# A nanobody against an acyl carrier protein

The target, an acyl carrier protein from Verrucomicrobiaceae: MAGFPRLRTDQPMPSASTPTPDRIRDLIDGQLIELSAGFGAEDDLFEAGLDSMAIMQLLLLIEENFGVEIPMGEVTRDNFHTTTAITRLVAEKQTA

The starting nanobody: DVQLVESGGGSVQAGGSLRLSCAASGKKLSGYLVGWFRQAPGKEREGVAAGFPSLDLAYYADSVKGRFTVSLDNAENTVYLQMNSLKPEDTALYYCAAASGRVPTFLSVEGYDYWGQGTQVTVSS

Computed backbone of the complex, before any changes:
């Protein structure tokens, strides 16, 4: 037993489950596909090499990091073509 | 839940083309992962192509890549397999299959719970 009770900090990461384009990019870059250093939130992920295999793996990572399961029917080009679009979709599912 | 019916099979000479259809009822195919599988006599069923119907990207077996193309007609709730440059080794019973969730690999039968009856493709030399 530690000599000091573990502090229950305030929920120090209420934003830890908050999706952002940068967090989505970090899940993709290097793990699923390689993105350029300047890859921005409105750059097209399919042109950068995002494919169905990477998307399947990304869905698992989204569940692990943001606690939402994306329905198969919402795996569309409009929802997945940019990190901004993915961010919007994930945030929408968190409030559903 | 979803019912699948394949059609469009037939006999064709090597080098020819066929388009298979997978018409769905009960539920929209856009809500599923969809795969095309085939089984030749005496062989195990193998995945040919699979993907998300709402994307124009599918994962293909190496043996058909560049020759076969998957597409969706959402209005007709139908997935197609366009087969070009057909070879005798493409002869098989072709199946359409759907999965409601993630699958371990795109081209294995595991996780695909809804299957059609199949349509025969015969490619003569």
């Amino acid at each position: 037993m530690a000599g000091f009770p573990r502090l229950r900090t305030d929920q120090p990461m209420p934003s830890a489950s908050t999706p952002t384009p940068d967090r989505i990019r970090d899940l993709i870059d290097g793990q699923l596909i390689e993105l350029s250093a300047g890859f921005g939130a409105e750059d097209d992920l399919f042109e950068a090499g995002l494919d169905s295999m990477a998307i399947m793996q990304l869905l698992l990572l989204i569940e692990e990091n943001f606690g939402v399961e994306i329905p198969m029917g919402e795996v569309t080009r409009d929802n997945f073509h940019t990190t901004t679009a993915i961010t919007r979709l994930v945030a929408e599912k968190q409030t559903a | 839940d979803v019912q699948l019916v394949e059609s469009g099979g037939g006999s064709v000479q090597a080098g020819g083309s066929l388009r298979l259809s997978c018409a769905a009822s009960g539920k929209k195919l856009s809500g599923y992962l969809v795969g095309w599988f085939r089984q030749a006599p005496g062989k195990e069923r193998e995945g040919v192509a699979a993907g998300f119907p709402s994307l124009d990207l599918a994962y293909y077996a190496d043996s058909v890549k560049g020759r076969f193309t998957v597409s969706l007609d959402n209005a007709e709730n139908t997935v197609y397999l366009q087969m070009n440059s057909l070879k005798p080794e493409d002869t098989a019973l072709y199946y359409c299959a759907a999965a409601s969730g993630r699958v371990p690999t795109f081209l294995s039968v595991e996780g695909y719970d809804y299957w059609g009856q199949g349509t025969q493709v015969t490619v003569s030399s």

The site centred on the target's helical residues Ser52, Met53, Ile55 and Met56, flanked by Phe46, Glu63 and the stretch from Glu69 to Arg77. The binder met it with all three of its recognition loops, CDR1, CDR2 and CDR3, numbered here sequentially rather than by an antibody scheme. All structures and outcomes below were computed, and none was verified by measurement. Each design was made from, and compared with, the best so far, called the incumbent.

## The surface around Met56

With Phe52Asn in CDR2, the binder was predicted to bind less avidly. The ring had lain against the target's Ser52, Ile55, Met56, Leu59, Met72 and Val75, whereas asparagine reached only Thr76. The pose shifted, and a new hydrogen bond from binder Asp56 to the target's Arg77 backbone apparently could not repay the lost nonpolar burial.

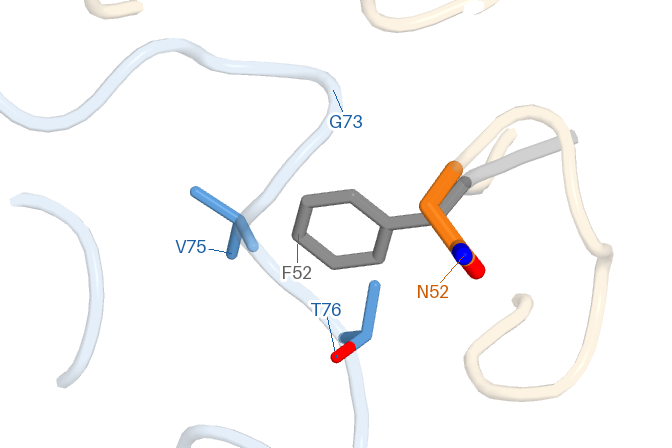
Phe52Asn near target Gly73, Val75 and Thr76, with the old binder laid onto the new pose (old side chain gray, new orange, target blue). The close-ups each come from a single predicted structure, whose polar contacts are dashed; the text goes by what most predictions agree on, which may be fewer bonds.

When Phe106Asn was introduced in CDR3, the modelled hold stayed about the same. Asparagine gave up the ring's packing on target Ser52, Met53 and Met56, but binder Thr105 moved against Met56, perhaps compensating. Phe106 was retained.

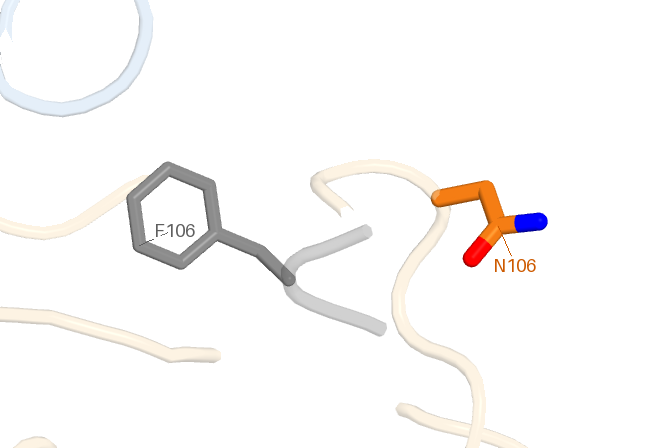
Phe106Asn, with the old binder laid onto the new pose and no target residue near enough to draw.

Leu33Met in CDR1 was a non-event for predicted binding. Methionine kept leucine's contact with target Met56 and also reached Met72. Either flexible or branched hydrocarbon seemed to suit this greasy patch, and the incumbent stood.

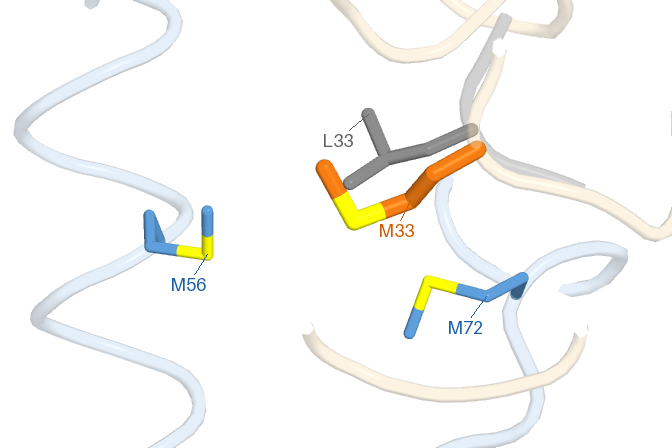
Leu33Met beside target Met56 and Met72.

## The rim and the flanking loops

With Gly31Asp in CDR1, the target was engaged better in the model, and this design became the incumbent. Both residues merely grazed target Met72 and Gly73, so the contacts did not explain the gain.

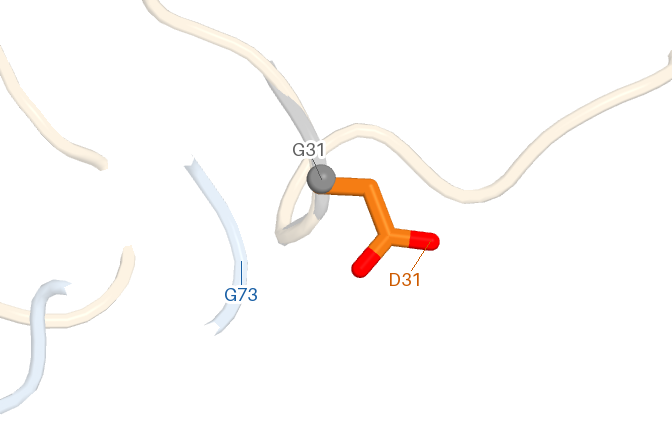
Gly31Asp beside target Gly73.

Carrying Ser30Asn, Leu33Arg, Leu57Gln and Tyr59Gly, the binder was expected to bind less avidly. Position 30 stayed peripheral, and Arg33 lay on target Met56 and Met72. In CDR2, Gln57 traded packing on target Phe46 for Asp51 and added a hydrogen bond to the Ser52 backbone, while Gly59 lost tyrosine's contact with Met53. Lost nonpolar packing may have outweighed the polar gains, though no single replacement could be blamed.

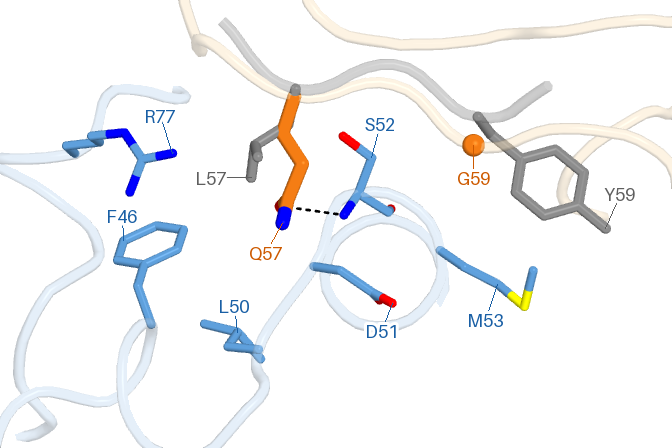
Leu57Gln and Tyr59Gly among target Phe46, Asp51, Ser52 and Met53.

Once Tyr32Lys, Leu57Tyr, Ala99Pro and Phe106Tyr were present, the computed hold loosened greatly, and no reliable pose emerged. Binder Leu57 had rested on target Phe46, and Phe106 on Ser52, Met53 and Met56; Tyr32 and Ala99 had only brushed Met72. Crowding by the tyrosines or a proline-distorted CDR3 was conceivable, but the cause remained unresolved.

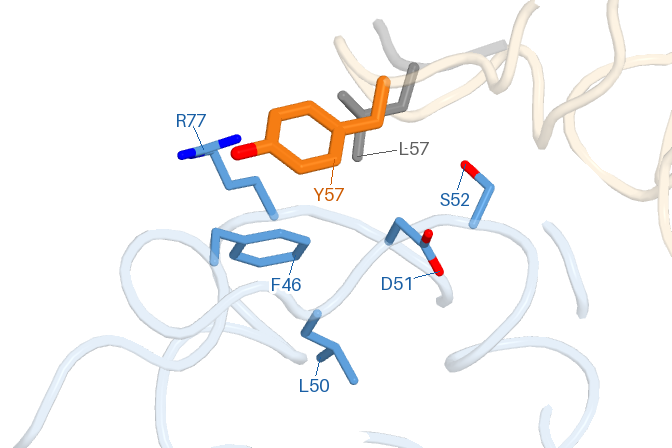
Leu57Tyr near target Phe46, Asp51 and Ser52.

Ser30Val, Tyr32Gly, Ser100Asp and Arg102Gly amounted to a large predicted loss, again without a dependable pose. The first three positions had scarcely met the target, but Arg102 had stretched across its Met56, Leu59 and Leu60 to form a salt bridge with Glu63. Glycine could supply neither packing nor charge, making it a plausible but unproven culprit.

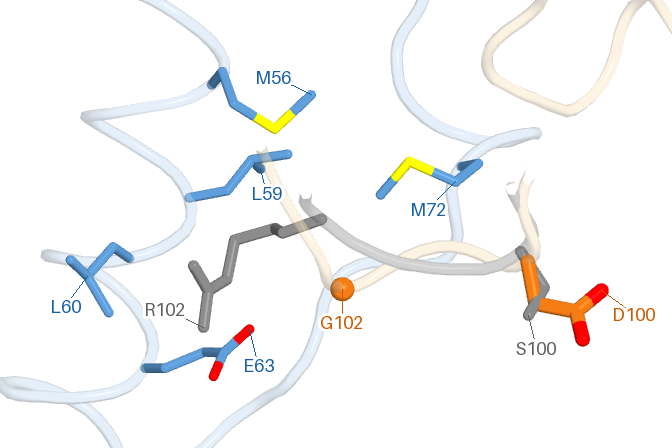
Arg102Gly and Ser100Asp near target Met56, Leu60, Glu63 and Met72, with the variant laid onto the earlier pose.

## CDR3 along the helix

With Phe106Met in place, the modelled target was engaged about as well as by the incumbent, which stayed. Methionine covered target Ser52, Met53 and Met56 just as phenylalanine had, suggesting that an aromatic ring was unnecessary.

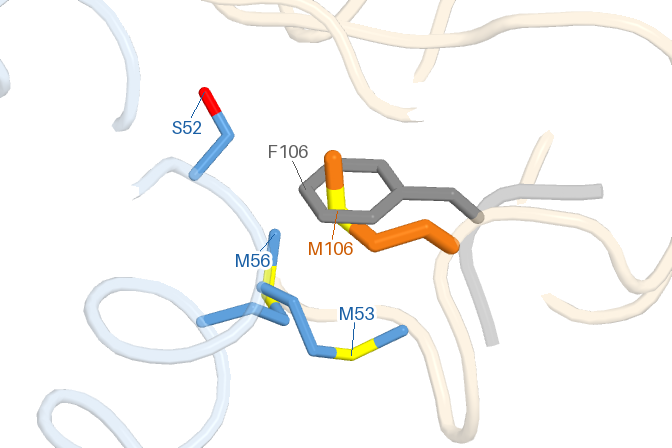
Phe106Met against target Ser52, Met53 and Met56.

With Ser100Thr, Gly101Arg, Thr105Gly and Phe106Met, the binder was predicted to bind more avidly, and all four were carried forward. Arg101 formed a salt bridge with target Glu69 that glycine could not offer, and binder Val103 settled on Met56. Thr100 still skimmed Met72, position 105 made no lasting contact, and Met106 preserved the ring's packing. The charge pair was an attractive explanation, but it was never isolated.

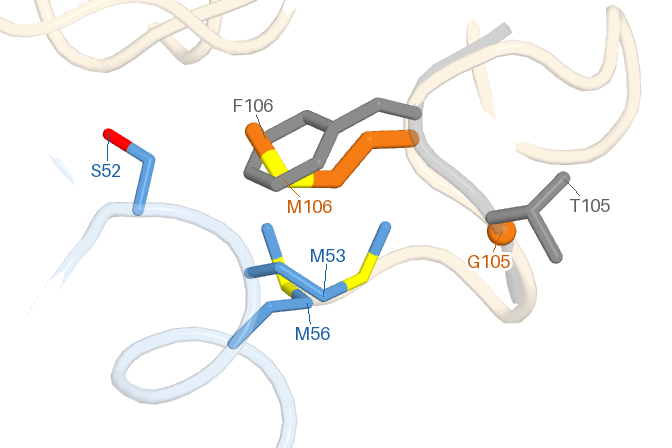
Phe106Met and Thr105Gly near target Ser52, Met53 and Met56.

When Met106Ala followed, the predicted hold loosened. Alanine touched target Met56 but fell short of Ser52 and Met53, and binder Arg102 and Val103 also left Met56. Asparagine had been tolerated here while Thr105 could step in; with Gly105, the loop may have depended more on a sizeable side chain at 106.

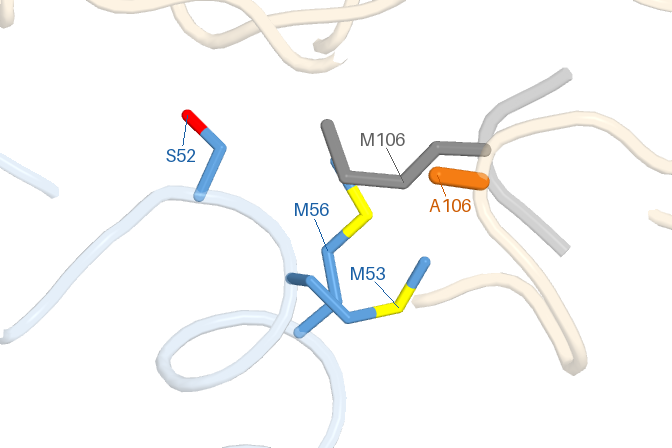
Met106Ala facing target Ser52, Met53 and Met56.

Met106Leu made little difference to computed binding. Leucine kept target Ser52 and Met53 covered while losing Met56, so comparable nonpolar bulk appeared sufficient. Met106 remained.

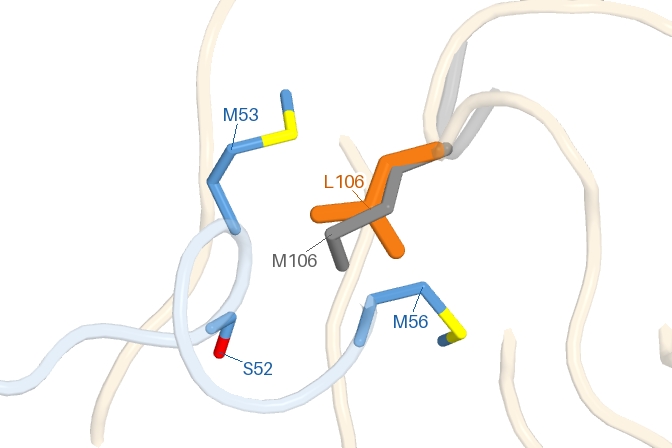
Met106Leu facing target Ser52, Met53 and Met56.

## CDR1, CDR2 and their neighbours

With Gly51Leu in CDR2, the model engaged the target better, giving a new incumbent. Neither residue had a steady target contact, yet binder Asp31 now packed on target Gly73, Leu55 on Ile55, and Leu57 on Ser52. The leucine may have braced the loops from behind.

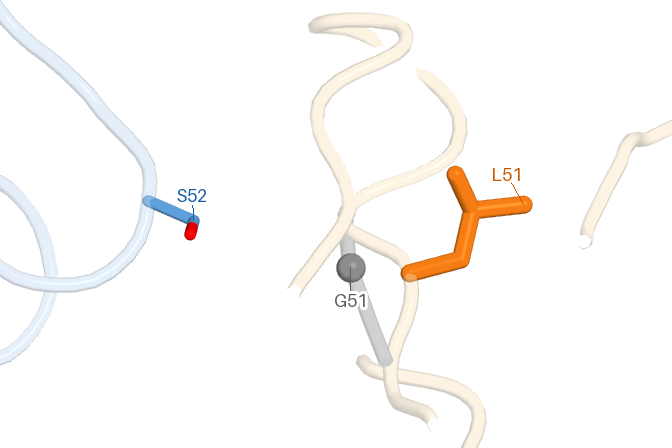
Gly51Leu near target Ser52.

With Leu29Phe in CDR1, the binder was expected to bind much as before. Neither side chain held the target, and although binder Asp31 slipped off target Gly73, this seemed to cost little. Leu29 was kept.

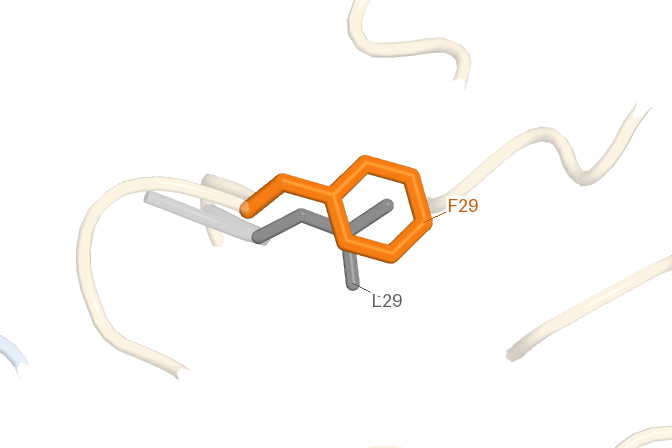
Leu29Phe, with no target residue near enough to draw.

Once Leu33Asn was present, the predicted hold loosened sharply and no trustworthy pose was found. In the incumbent, leucine had packed on target Met56 and Met72. Asparagine is similar in size but polar, and since methionine had been tolerated, the patch probably required a nonpolar partner.

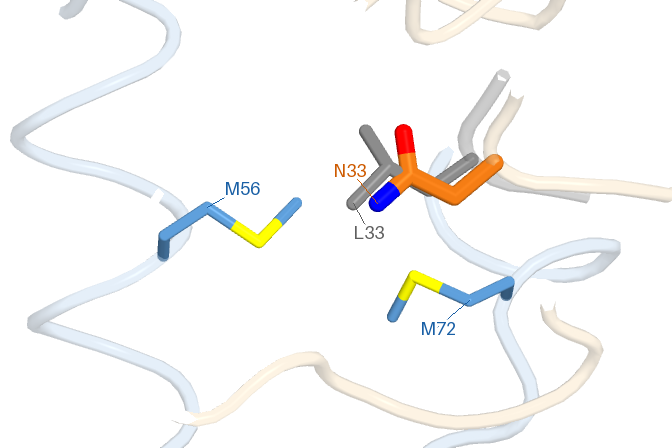
Leu33Asn near target Met56 and Met72.

Tyr59Thr was a large loss for modelled binding. Tyrosine had lain on target Met53, whereas threonine only brushed Ser52. Binder Ser54 left target Thr76 for hydrogen bonds to the Met72 and Val75 backbone, as it had in the design containing Gly59. The ring's reach seemed to help keep CDR2 seated.

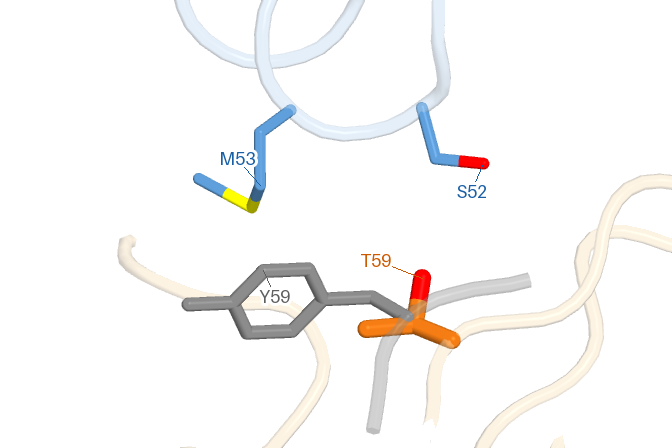
Tyr59Thr beside target Ser52 and Met53.

## The edges of the site

With Tyr32Gln, Leu55Phe, Arg101His and Met106Leu in place, predicted engagement was far worse than the incumbent's. Phe55 kept leucine's packing on target Phe46, Ile55 and Val75 to Arg77 and reached Phe80, but lost the backbone hydrogen bond to Arg77. His101, shorter and mostly uncharged, gave up the Glu69 salt bridge. Position 32 stayed marginal and Leu106 packed as methionine had. The lost polar links may have mattered, though their shares were inseparable.

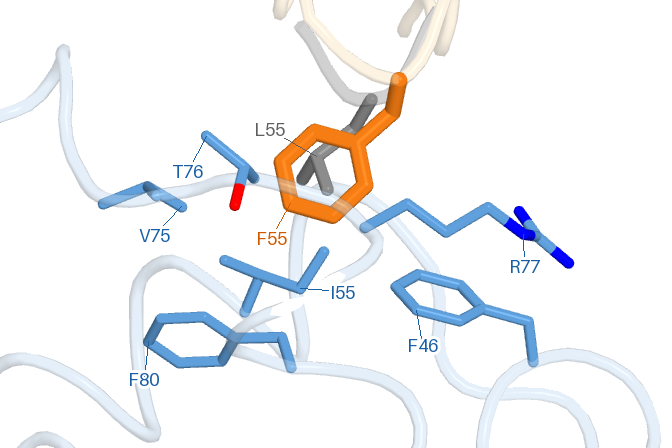
Leu55Phe among target Phe46, Ile55, Val75, Thr76, Arg77 and Phe80.

Carrying Asp31Tyr, Leu57Phe, Ala58Asn and Arg101Phe, the binder was computed to bind far less avidly. Tyr31 kept the backbone hydrogen bond to target Gly73 but not the packing. Phe57 lost Phe46 and Asp51, and Asn58 lost alanine's backbone bond to Ser52. Phe101 lay along target Glu69, Ile70 and Pro71 without a salt bridge. The added rings apparently could not make up for these combined losses.

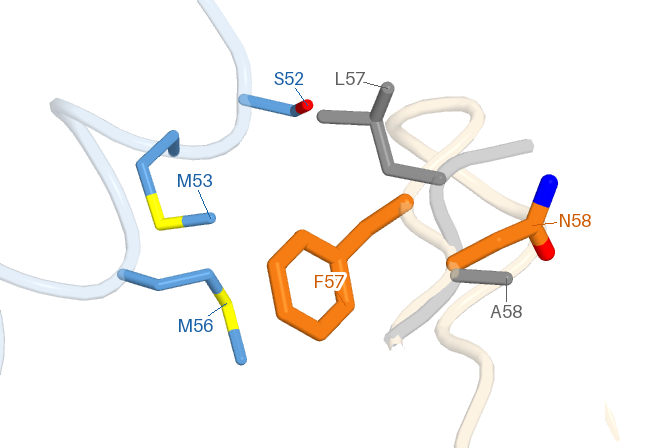
Leu57Phe and Ala58Asn near target Ser52, Met53 and Met56, with the old binder laid onto the new pose.

When Leu33Thr, Ala58Pro, Thr100Ser and Met106Leu were combined, the modelled hold loosened greatly. The shorter Thr33 kept target Met56 but lost Met72. Pro58, lacking an amide hydrogen, lost the backbone bond to Ser52, and Ser100 lost threonine's backbone bond to Met72. Leu106 packed like methionine and had been neutral alone, which pointed toward the other three.

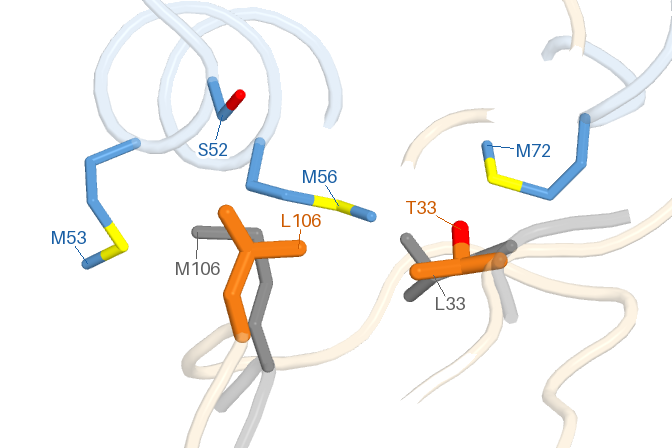
Met106Leu and Leu33Thr near target Ser52, Met53, Met56 and Met72.

## The whole interface

The best design overall combined Gly31Asp, Gly51Leu, Ser100Thr, Gly101Arg, Thr105Gly and Phe106Met. It was predicted to bind far better than the start, with a confidently modelled interface.

Its sequence: DVQLVESGGGSVQAGGSLRLSCAASGKKLSDYLVGWFRQAPGKEREGVAALFPSLDLAYYADSVKGRFTVSLDNAENTVYLQMNSLKPEDTALYYCAAATRRVPGMLSVEGYDYWGQGTQVTVSS

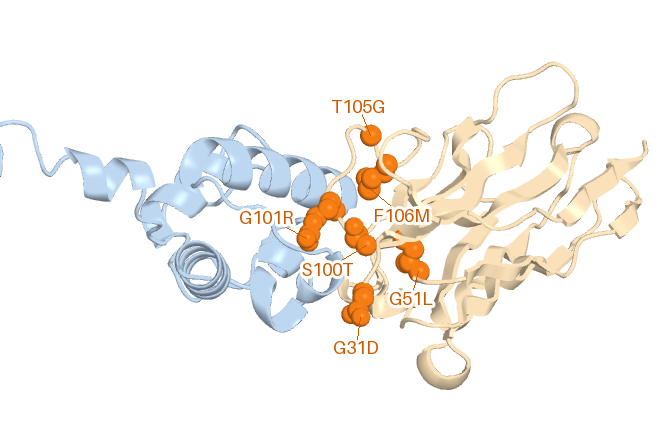
The final complex, with the target pale blue, the binder pale orange and side chains that differ from the start as orange spheres.

The predictions favored nonpolar cover for the target's methionines: binder Phe52 over Ile55, Met56 and Met72, leucine or methionine at 33, Tyr59 on Met53, and methionine or leucine at 106. They also favored Asp31 at the rim and Leu51 behind the contact surface.

On evidence from combined replacements only, they favored leucines at binder positions 55 and 57 beside target Phe46, and arginines at 101 and 102 facing Glu69 and Glu63. Backbone hydrogen bonds from binder residues 31, 55, 58 and 100 completed the modelled interface. The changes to avoid were small polar residues at 33, 52 or 59, alanine at 106 beside Gly105 and, less certainly, rings at 55 or 57, proline at 58, or removal of either arginine.